# A Minibinder at the Strand and Loop Surface of a YdhG-like Protein

The binder covers a surface made of several β-strands and the loops beside them, with a helical segment at one edge. This surface belongs to a YdhG-like domain-containing protein from Chloroflexota, and the sequence used here may be a single domain of it. The binder is a helical miniprotein of 80 residues.

Target sequence: MNIDKFLENFSPKIQSLSNEVRRLILTTLPKAVEEIDISSNLIGYGITPGLKGTVFTLMPTKNHVTIGFYKGTELEDPHKLLTGTGKVHRHVKVKNIEQLSSFALINLVEEAVGAIKLRVECSMEK

Starting binder sequence: NNYVEHDVEQAIFLFENLADGEDFEYIMKRIAEILKNSKTREEFKEYMKDDGFKKVMSGVSPELREKILSEFEKILKKYQ

Computed backbone of the complex, before any changes:
Amino acid sequence: MNIDKFLENFSPKIQSLSNEVRRLILTTLPKAVEEIDISSNLIGYGITPGLKGTVFTLMPTKNHVTIGFYKGTELEDPHKLLTGTGKVHRHVKVKNIEQLSSFALINLVEEAVGAIKLRVECSMEK
Amino acid sequence: NNYVEHDVEQAIFLFENLADGEDFEYIMKRIAEILKNSKTREEFKEYMKDDGFKKVMSGVSPELREKILSEFEKILKKYQ
Repeated sequence: MNIDKFLENFSPKIQSLSNEVRRLILTTLPKAVEEIDISSNLIGYGITPGLKGTVFTLMPTKNHVTIGFYKGTELEDPHKLLTGTGKVHRHVKVKNIEQLSSFALINLVEEAVGAIKLRVECSMEK
Repeated sequence: NNYVEHDVEQAIFLFENLADGEDFEYIMKRIAEILKNSKTREEFKEYMKDDGFKKVMSGVSPELREKILSEFEKILKKYQ
């Protein structure tokens, strides 16, 4: 299944918003592995296939598009954009295109990319 | 290849979306699928004792709270 077909099941607003979220993610992580997880109804973005390399998830819903931040509990979040009550994941709910121009959100996305790159560098020094 | 497949974190995220007025039936069906995995189910039971769970439940109407608890009880009994 390709991304455009996955998104077709959502409203035109959510499709457009999802594509703009994809643009932000792929701008900050241009070599991302982009994979649809049908069972979870989301798109995963990572440096390798599967959960261990995951940096972001993109989950469209009826009313918003959620950016998931794997290990988001460990990210610097000075503008308090992250939500969630689990021990590992955090999320940002994107309701409109204007949010994607926010310096706070763009910086948070860049922080997440920086965090995964640092983790990879440390593990490769073995 | 499952990014947040049967992970308790996905179940928690879906549960949190109930507070946002998302589709109740769809969300509970998704949670039930995730909780088929016994390890994930046990982890979710521990989360239900956590302050995070209580915080989400306190933010929804009493009617929705009862509906949520009833469905969780059904799911957990089904997989015993």

In the starting design, helix 1 of the binder lies against the target's strand residues Met59, Thr66 and His91 and the loop from Gly84 to His89. Helix 2 reaches target Ser40 and Asn41, helix 3 meets target Thr85, and the N-terminal loop rests near target Asp37. All structures and outcomes below are computed predictions, not measurements. Each variant is made from the best design so far and compared with it.

## Helix 1 and the adjoining face of helix 2

The first variant is L14N/R30Y. Binder Leu14, in helix 1, only grazes target Met59, while Arg30, in helix 2, lies against target Ser40. If the binder takes on these mutations, its predicted engagement with the target is severely impaired. No reliable bound arrangement emerges. A polar asparagine may disturb the binder's own packing, or tyrosine may suit the serine edge poorly, but the two effects cannot be separated.

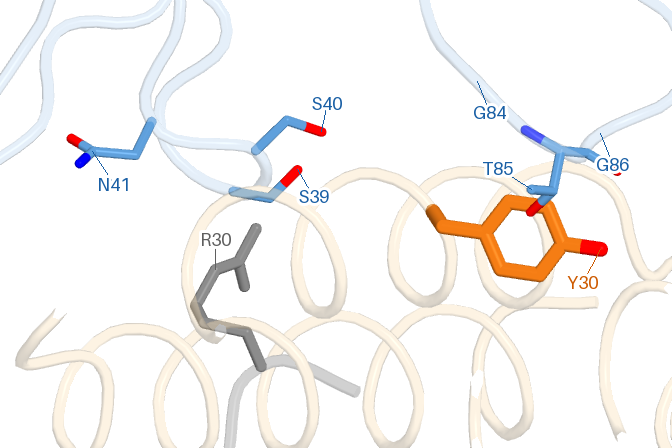
R30Y overlaid on the earlier design's pose near target Ser39, Ser40 and Asn41, with the old side chain gray, the new one orange and target residues blue. The close-ups each come from a single predicted structure, whose polar contacts are dashed; the description keeps to bonds found in a majority of the models.

N1K/F13R changes binder Asn1, which scarcely reaches target Glu35, and Phe13, whose ring sits on target Met59, Thr66 and His91. The modelled interaction loses a great deal of strength against the starting design, and the binder cannot be placed with confidence. The likelier cause is the exchange of a well-packed ring for a charged group that is costly to bury, although N1K may contribute.

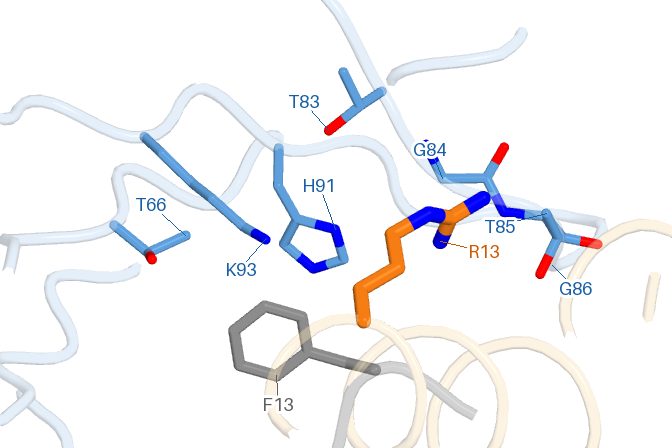
F13R overlaid on the earlier design's pose near target Thr66, His91 and Lys93.

I12M replaces a helix 1 isoleucine that rests on target Gly86. In the predictions, this variant underperforms the starting design. Met12 only brushes target Thr85 and Gly86, and new hydrogen bonds from binder Asn17 to target His64 and from binder Glu22 to the target's Asn63 backbone do not compensate. Glycine leaves the loop backbone exposed, and a compact, branched side chain probably covers it better than a flexible one.

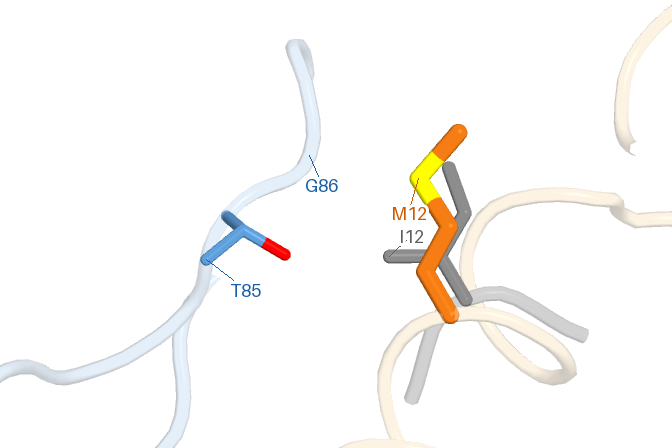
I12M beside target Thr85 and Gly86.

F13L/E16R alters both the binder's ring on the strands and Glu16, which lies against target Gly84 and hydrogen-bonds to the backbone and side chain of Thr85. This variant is expected to bind far less tightly than the starting design, and it has no dependable pose. Leucine offers less flat surface than phenylalanine, and arginine cannot accept hydrogen bonds as a carboxylate does, so either mutation could be responsible.

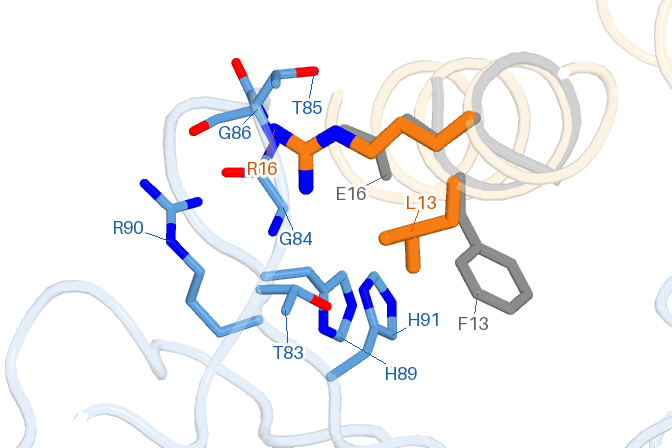
F13L/E16R overlaid on the earlier design's pose near target Gly84, Thr85, His89 and His91.

In Q10L/Y26K, the original Gln10 of helix 1 lightly touches target Ser40 and Leu42, and Tyr26 of helix 2 hydrogen-bonds to target Asn41. Under these mutations, predicted binding is better, and both are carried forward. The binder shifts, with Lys26 bonding to the backbone of target Ile38 and resting on Ser39, while Leu10 remains marginal. Binder Asn17 now meets target Met59, and Arg30 bonds to target Ser39 and Ser40. The gain plausibly comes from this reseating against the helical edge, though neither mutation is tested alone.

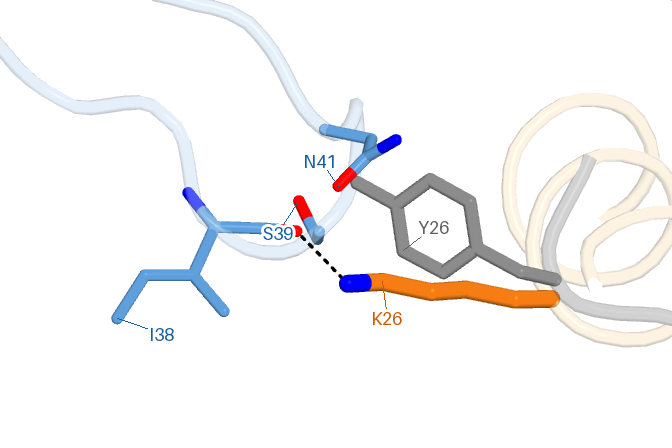
Y26K near target Ile38, Ser39 and Asn41, with the old binder overlaid on the new pose.

## The target's Gly84 to His89 loop

E16N/N17Y changes neighbours in helix 1. Binder Glu16 now contacts target Gly84 and His91, bonds to Thr85, and reaches Lys93 through its own backbone, while Asn17 touches target Met59 and bonds to Thr66. In terms of predicted binding, the pair makes the binder far inferior to the best design so far. No pose is trustworthy. Asparagine may be too short to reach the loop from position 16, and tyrosine may be too bulky at 17.

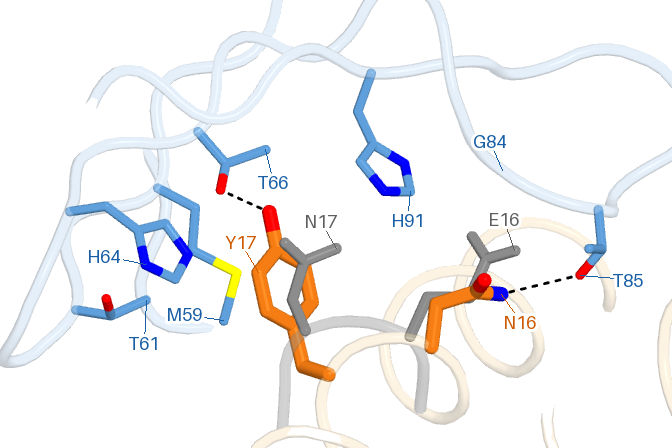
E16N/N17Y with target Met59, Thr66, Gly84, Thr85 and His91.

I12R returns to the binder isoleucine covering target Gly86. With this mutation, engagement with the target is expected to be greatly impaired. Arg12 brings its positive charge close to target Lys87. Binder Arg30 loses its bond to target Ser39 and Tyr47 its packing against Thr85, although binder Glu5 gains contact with target Val88. Charge repulsion may explain why arginine costs more here than methionine did.

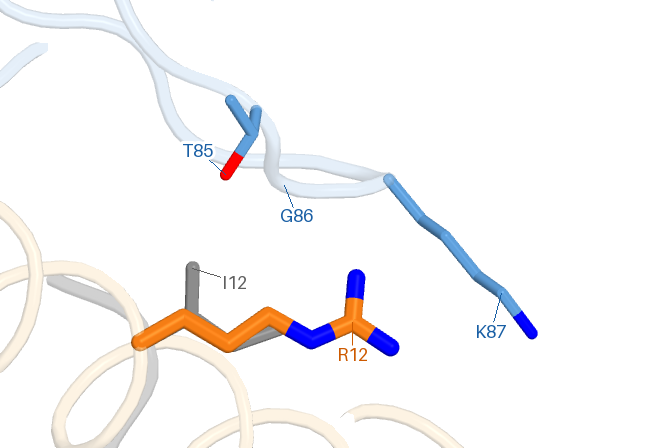
I12R beside target Thr85, Gly86 and Lys87.

E16Y/G52L replaces the binder glutamate bonded to target Thr85, along with Gly52 of helix 4, which just reaches the same threonine. The computed interaction is much weaker than that of the best design so far, and its geometry is uncertain. Loss of the carboxylate is a reasonable explanation, but two larger side chains might also crowd the loop.

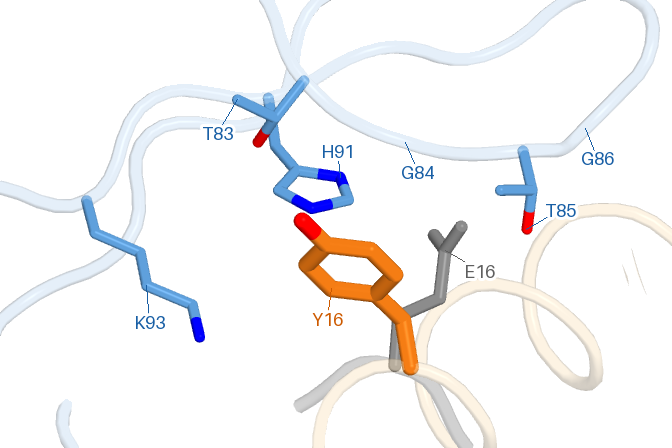
E16Y with target Gly84, Thr85, His91 and Lys93.

## The helical edge, Thr85 and Met59

D23M/K26H changes binder Asp23, a loop residue in faint contact with target Phe10 and Asn41, and Lys26, which bonds to the target's Ile38 backbone and lies against Ser39. This set is predicted to outperform the best design so far, and both mutations are kept. Met23 settles against Phe10 and Asn41, and His26 bonds to the backbones of both Ile38 and Ser39. Elsewhere, binder Glu16 gains a bond to target His91 and Asn2 meets target Leu51, while Arg30 loses its bond to Ser39. Methionine is probably a better neighbour for an aromatic ring than a charged aspartate, though histidine could also contribute.

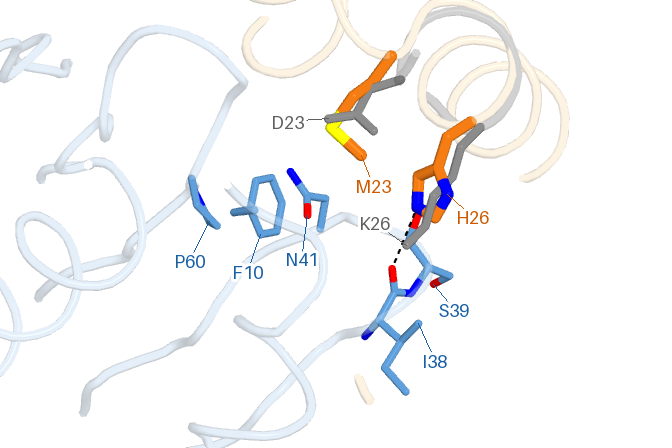
D23M/K26H with target Phe10, Ile38, Ser39 and Asn41.

Y47V replaces the helix 3 tyrosine that both leans on target Thr85 and hydrogen-bonds to it. Taken alone, it gives a variant predicted to bind less tightly than the best design so far. Val47 merely skims target Thr85 and Lys87. Contacts in the binder's N-terminal loop rearrange, and the bond from Glu16 to target His91 disappears. Valine presumably lacks both the reach and the hydroxyl needed to hold the threonine.

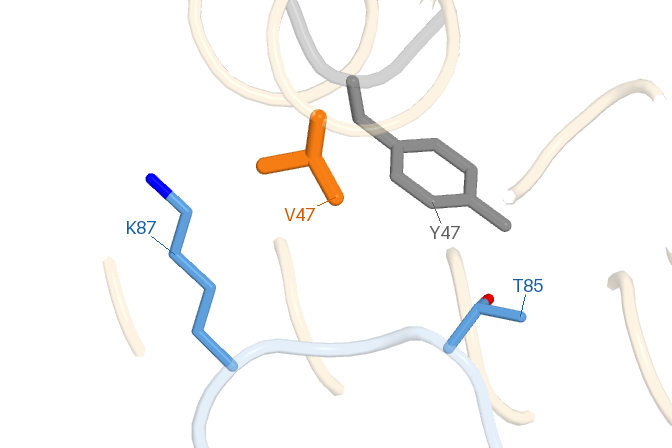
Y47V beside target Thr85 and Lys87.

N17Q adds one methylene to the helix 1 residue lying on target Met59. Under this mutation, modelled binding is better, and Gln17 is carried forward. It still rests on Met59, while binder Arg30 regains its bond to target Ser39, and Asn2 and His6 lose contact with target Leu51 and Val88, respectively. The longer amide may fit more comfortably, but the contacts do not clearly explain the gain.

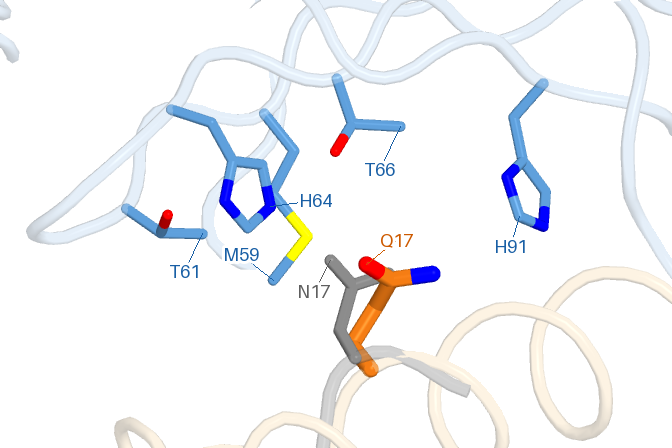
N17Q with target Met59, Thr61, His64 and Thr66.

H26K restores lysine in place of the binder histidine bonded to the backbones of target Ile38 and Ser39. In predicted binding, it leaves the binder about on par with the best design so far, and His26 stays. Lys26 keeps the Ile38 bond. Binder Ile27 leaves target Met59, while Tyr3 and Glu5 meet target Leu51 and Val88. Either hydrogen-bond donor seems adequate, which suggests that Met23 supplied much of the earlier paired gain, although the background now includes Gln17.

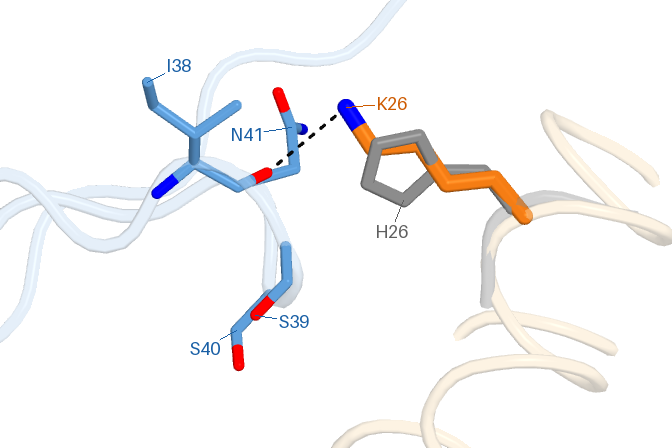
H26K beside target Ile38, Ser39, Ser40 and Asn41.

## The binder's loops and the helices beside them

Y3A/E5I falls in the binder's N-terminal loop, where Tyr3 by now only grazes target Lys52 and Glu5 has no consistent partner. If the binder takes on this pair, its computed engagement is sharply impaired, with no convincing pose. Such sparse contacts do not explain the loss. The loop may help maintain the binder's own structure.

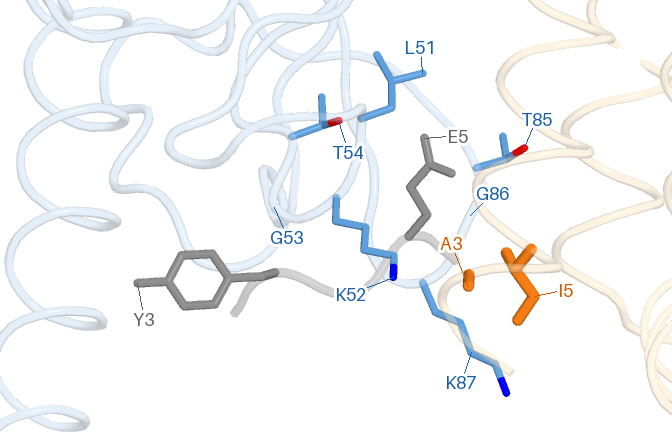
Y3A/E5I overlaid on the earlier design's pose near target Leu51, Lys52 and Lys87.

E5R/E16A changes the same unpartnered Glu5 together with binder Glu16, which lies on target Gly84 and bonds to Thr85 and His91. The predicted interaction loses much of its strength against the best design so far, and the binder's placement is unresolved. Alanine cannot make the glutamate's side-chain hydrogen bonds, a likely cause. However, both variants that replace Glu5 fare badly, so that position may matter too.

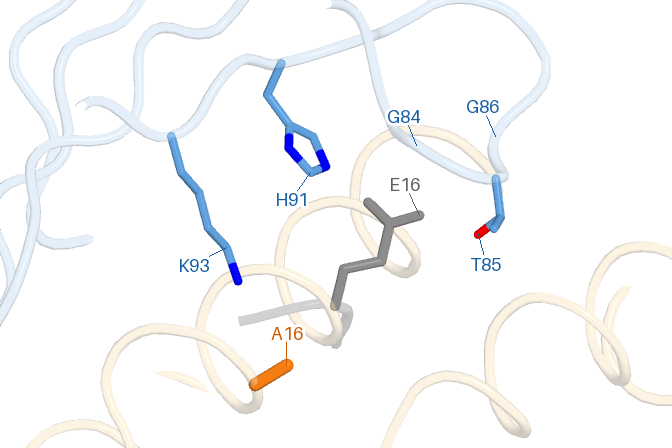
E16A overlaid on the earlier design's pose near target Gly84, Thr85 and His91.

D50E lengthens a binder loop aspartate that hardly touches target Thr85. In the predictions it roughly matches the best design so far, and it is not retained. Glu50 forms a salt bridge with target Lys87, while binder Phe13 loses contact with target His89. These changes may offset each other, or the ion pair may add little because water competes for both charges.

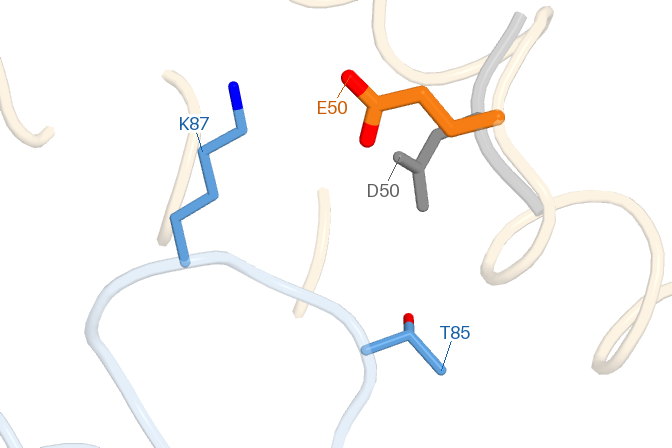
D50E beside target Thr85 and Lys87.

Q17Y/H26I replaces binder Gln17, on target Met59, and His26, bonded to the target backbone at Ile38 and Ser39. The variant is expected to bind far less tightly than the best design so far. The pose shifts, with Tyr17 lying on Met59 and Thr61, Ile26 scarcely reaching Ser39, and binder Ile27 leaving Met59. Isoleucine has no side-chain donor for the backbone, and the bulky tyrosine may displace helix 1, so the loss could come from either.

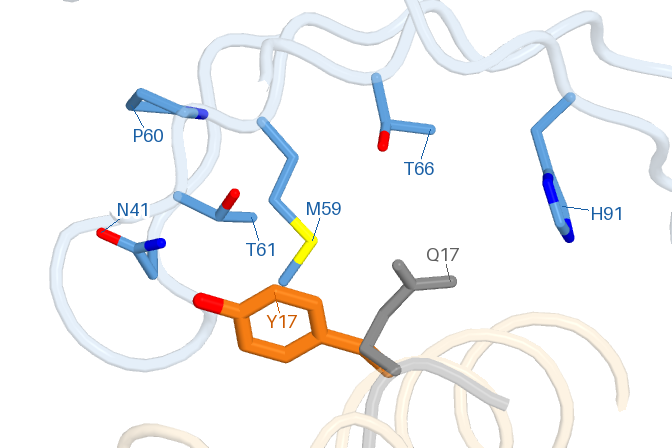
Q17Y with target Met59, Pro60, Thr61 and Thr66.

## The interface as a whole

The best design overall is the one reached with N17Q. It carries Q10L/N17Q/D23M/Y26H relative to the start, is predicted to bind far better, and has a confidently modelled interface.

Final binder sequence: NNYVEHDVELAIFLFEQLADGEMFEHIMKRIAEILKNSKTREEFKEYMKDDGFKKVMSGVSPELREKILSEFEKILKKYQ

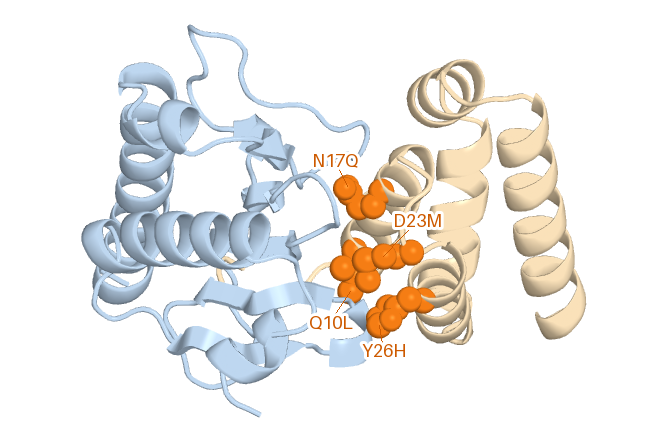
The whole final complex, with the target pale blue, the binder pale orange and side chains that differ from the start as orange spheres.

The predictions favor a helix 1 that combines close packing with hydrogen-bond acceptors. Binder position 12 prefers isoleucine over target Gly86, and position 17 prefers glutamine to asparagine on target Met59. An aromatic ring at 13, against the strands, and a glutamate at 16, bonded to target Thr85 and His91, also appear important: every variant replacing either fares far worse, though always with a second mutation. Binder Glu9 bonds to the target backbone from Lys87 to His89, Asp20 pairs with target Lys93, and Glu22 bonds to the target's Thr61 to Asn63 loop, but none of these is tested by mutation.

Around that helix, the predictions favor tyrosine at binder position 47 for target Thr85, a donor such as histidine or lysine at 26 for the Ile38 backbone, and probably methionine at 23 near Asn41 and arginine at 30 for Ser39 and Ser40. They argue against a positive charge at 12 beside target Lys87 and a short nonpolar residue at 47. On the weaker evidence of paired mutations, they also discourage tyrosine at 17, isoleucine at 26, and replacing Tyr3 and Glu5 together.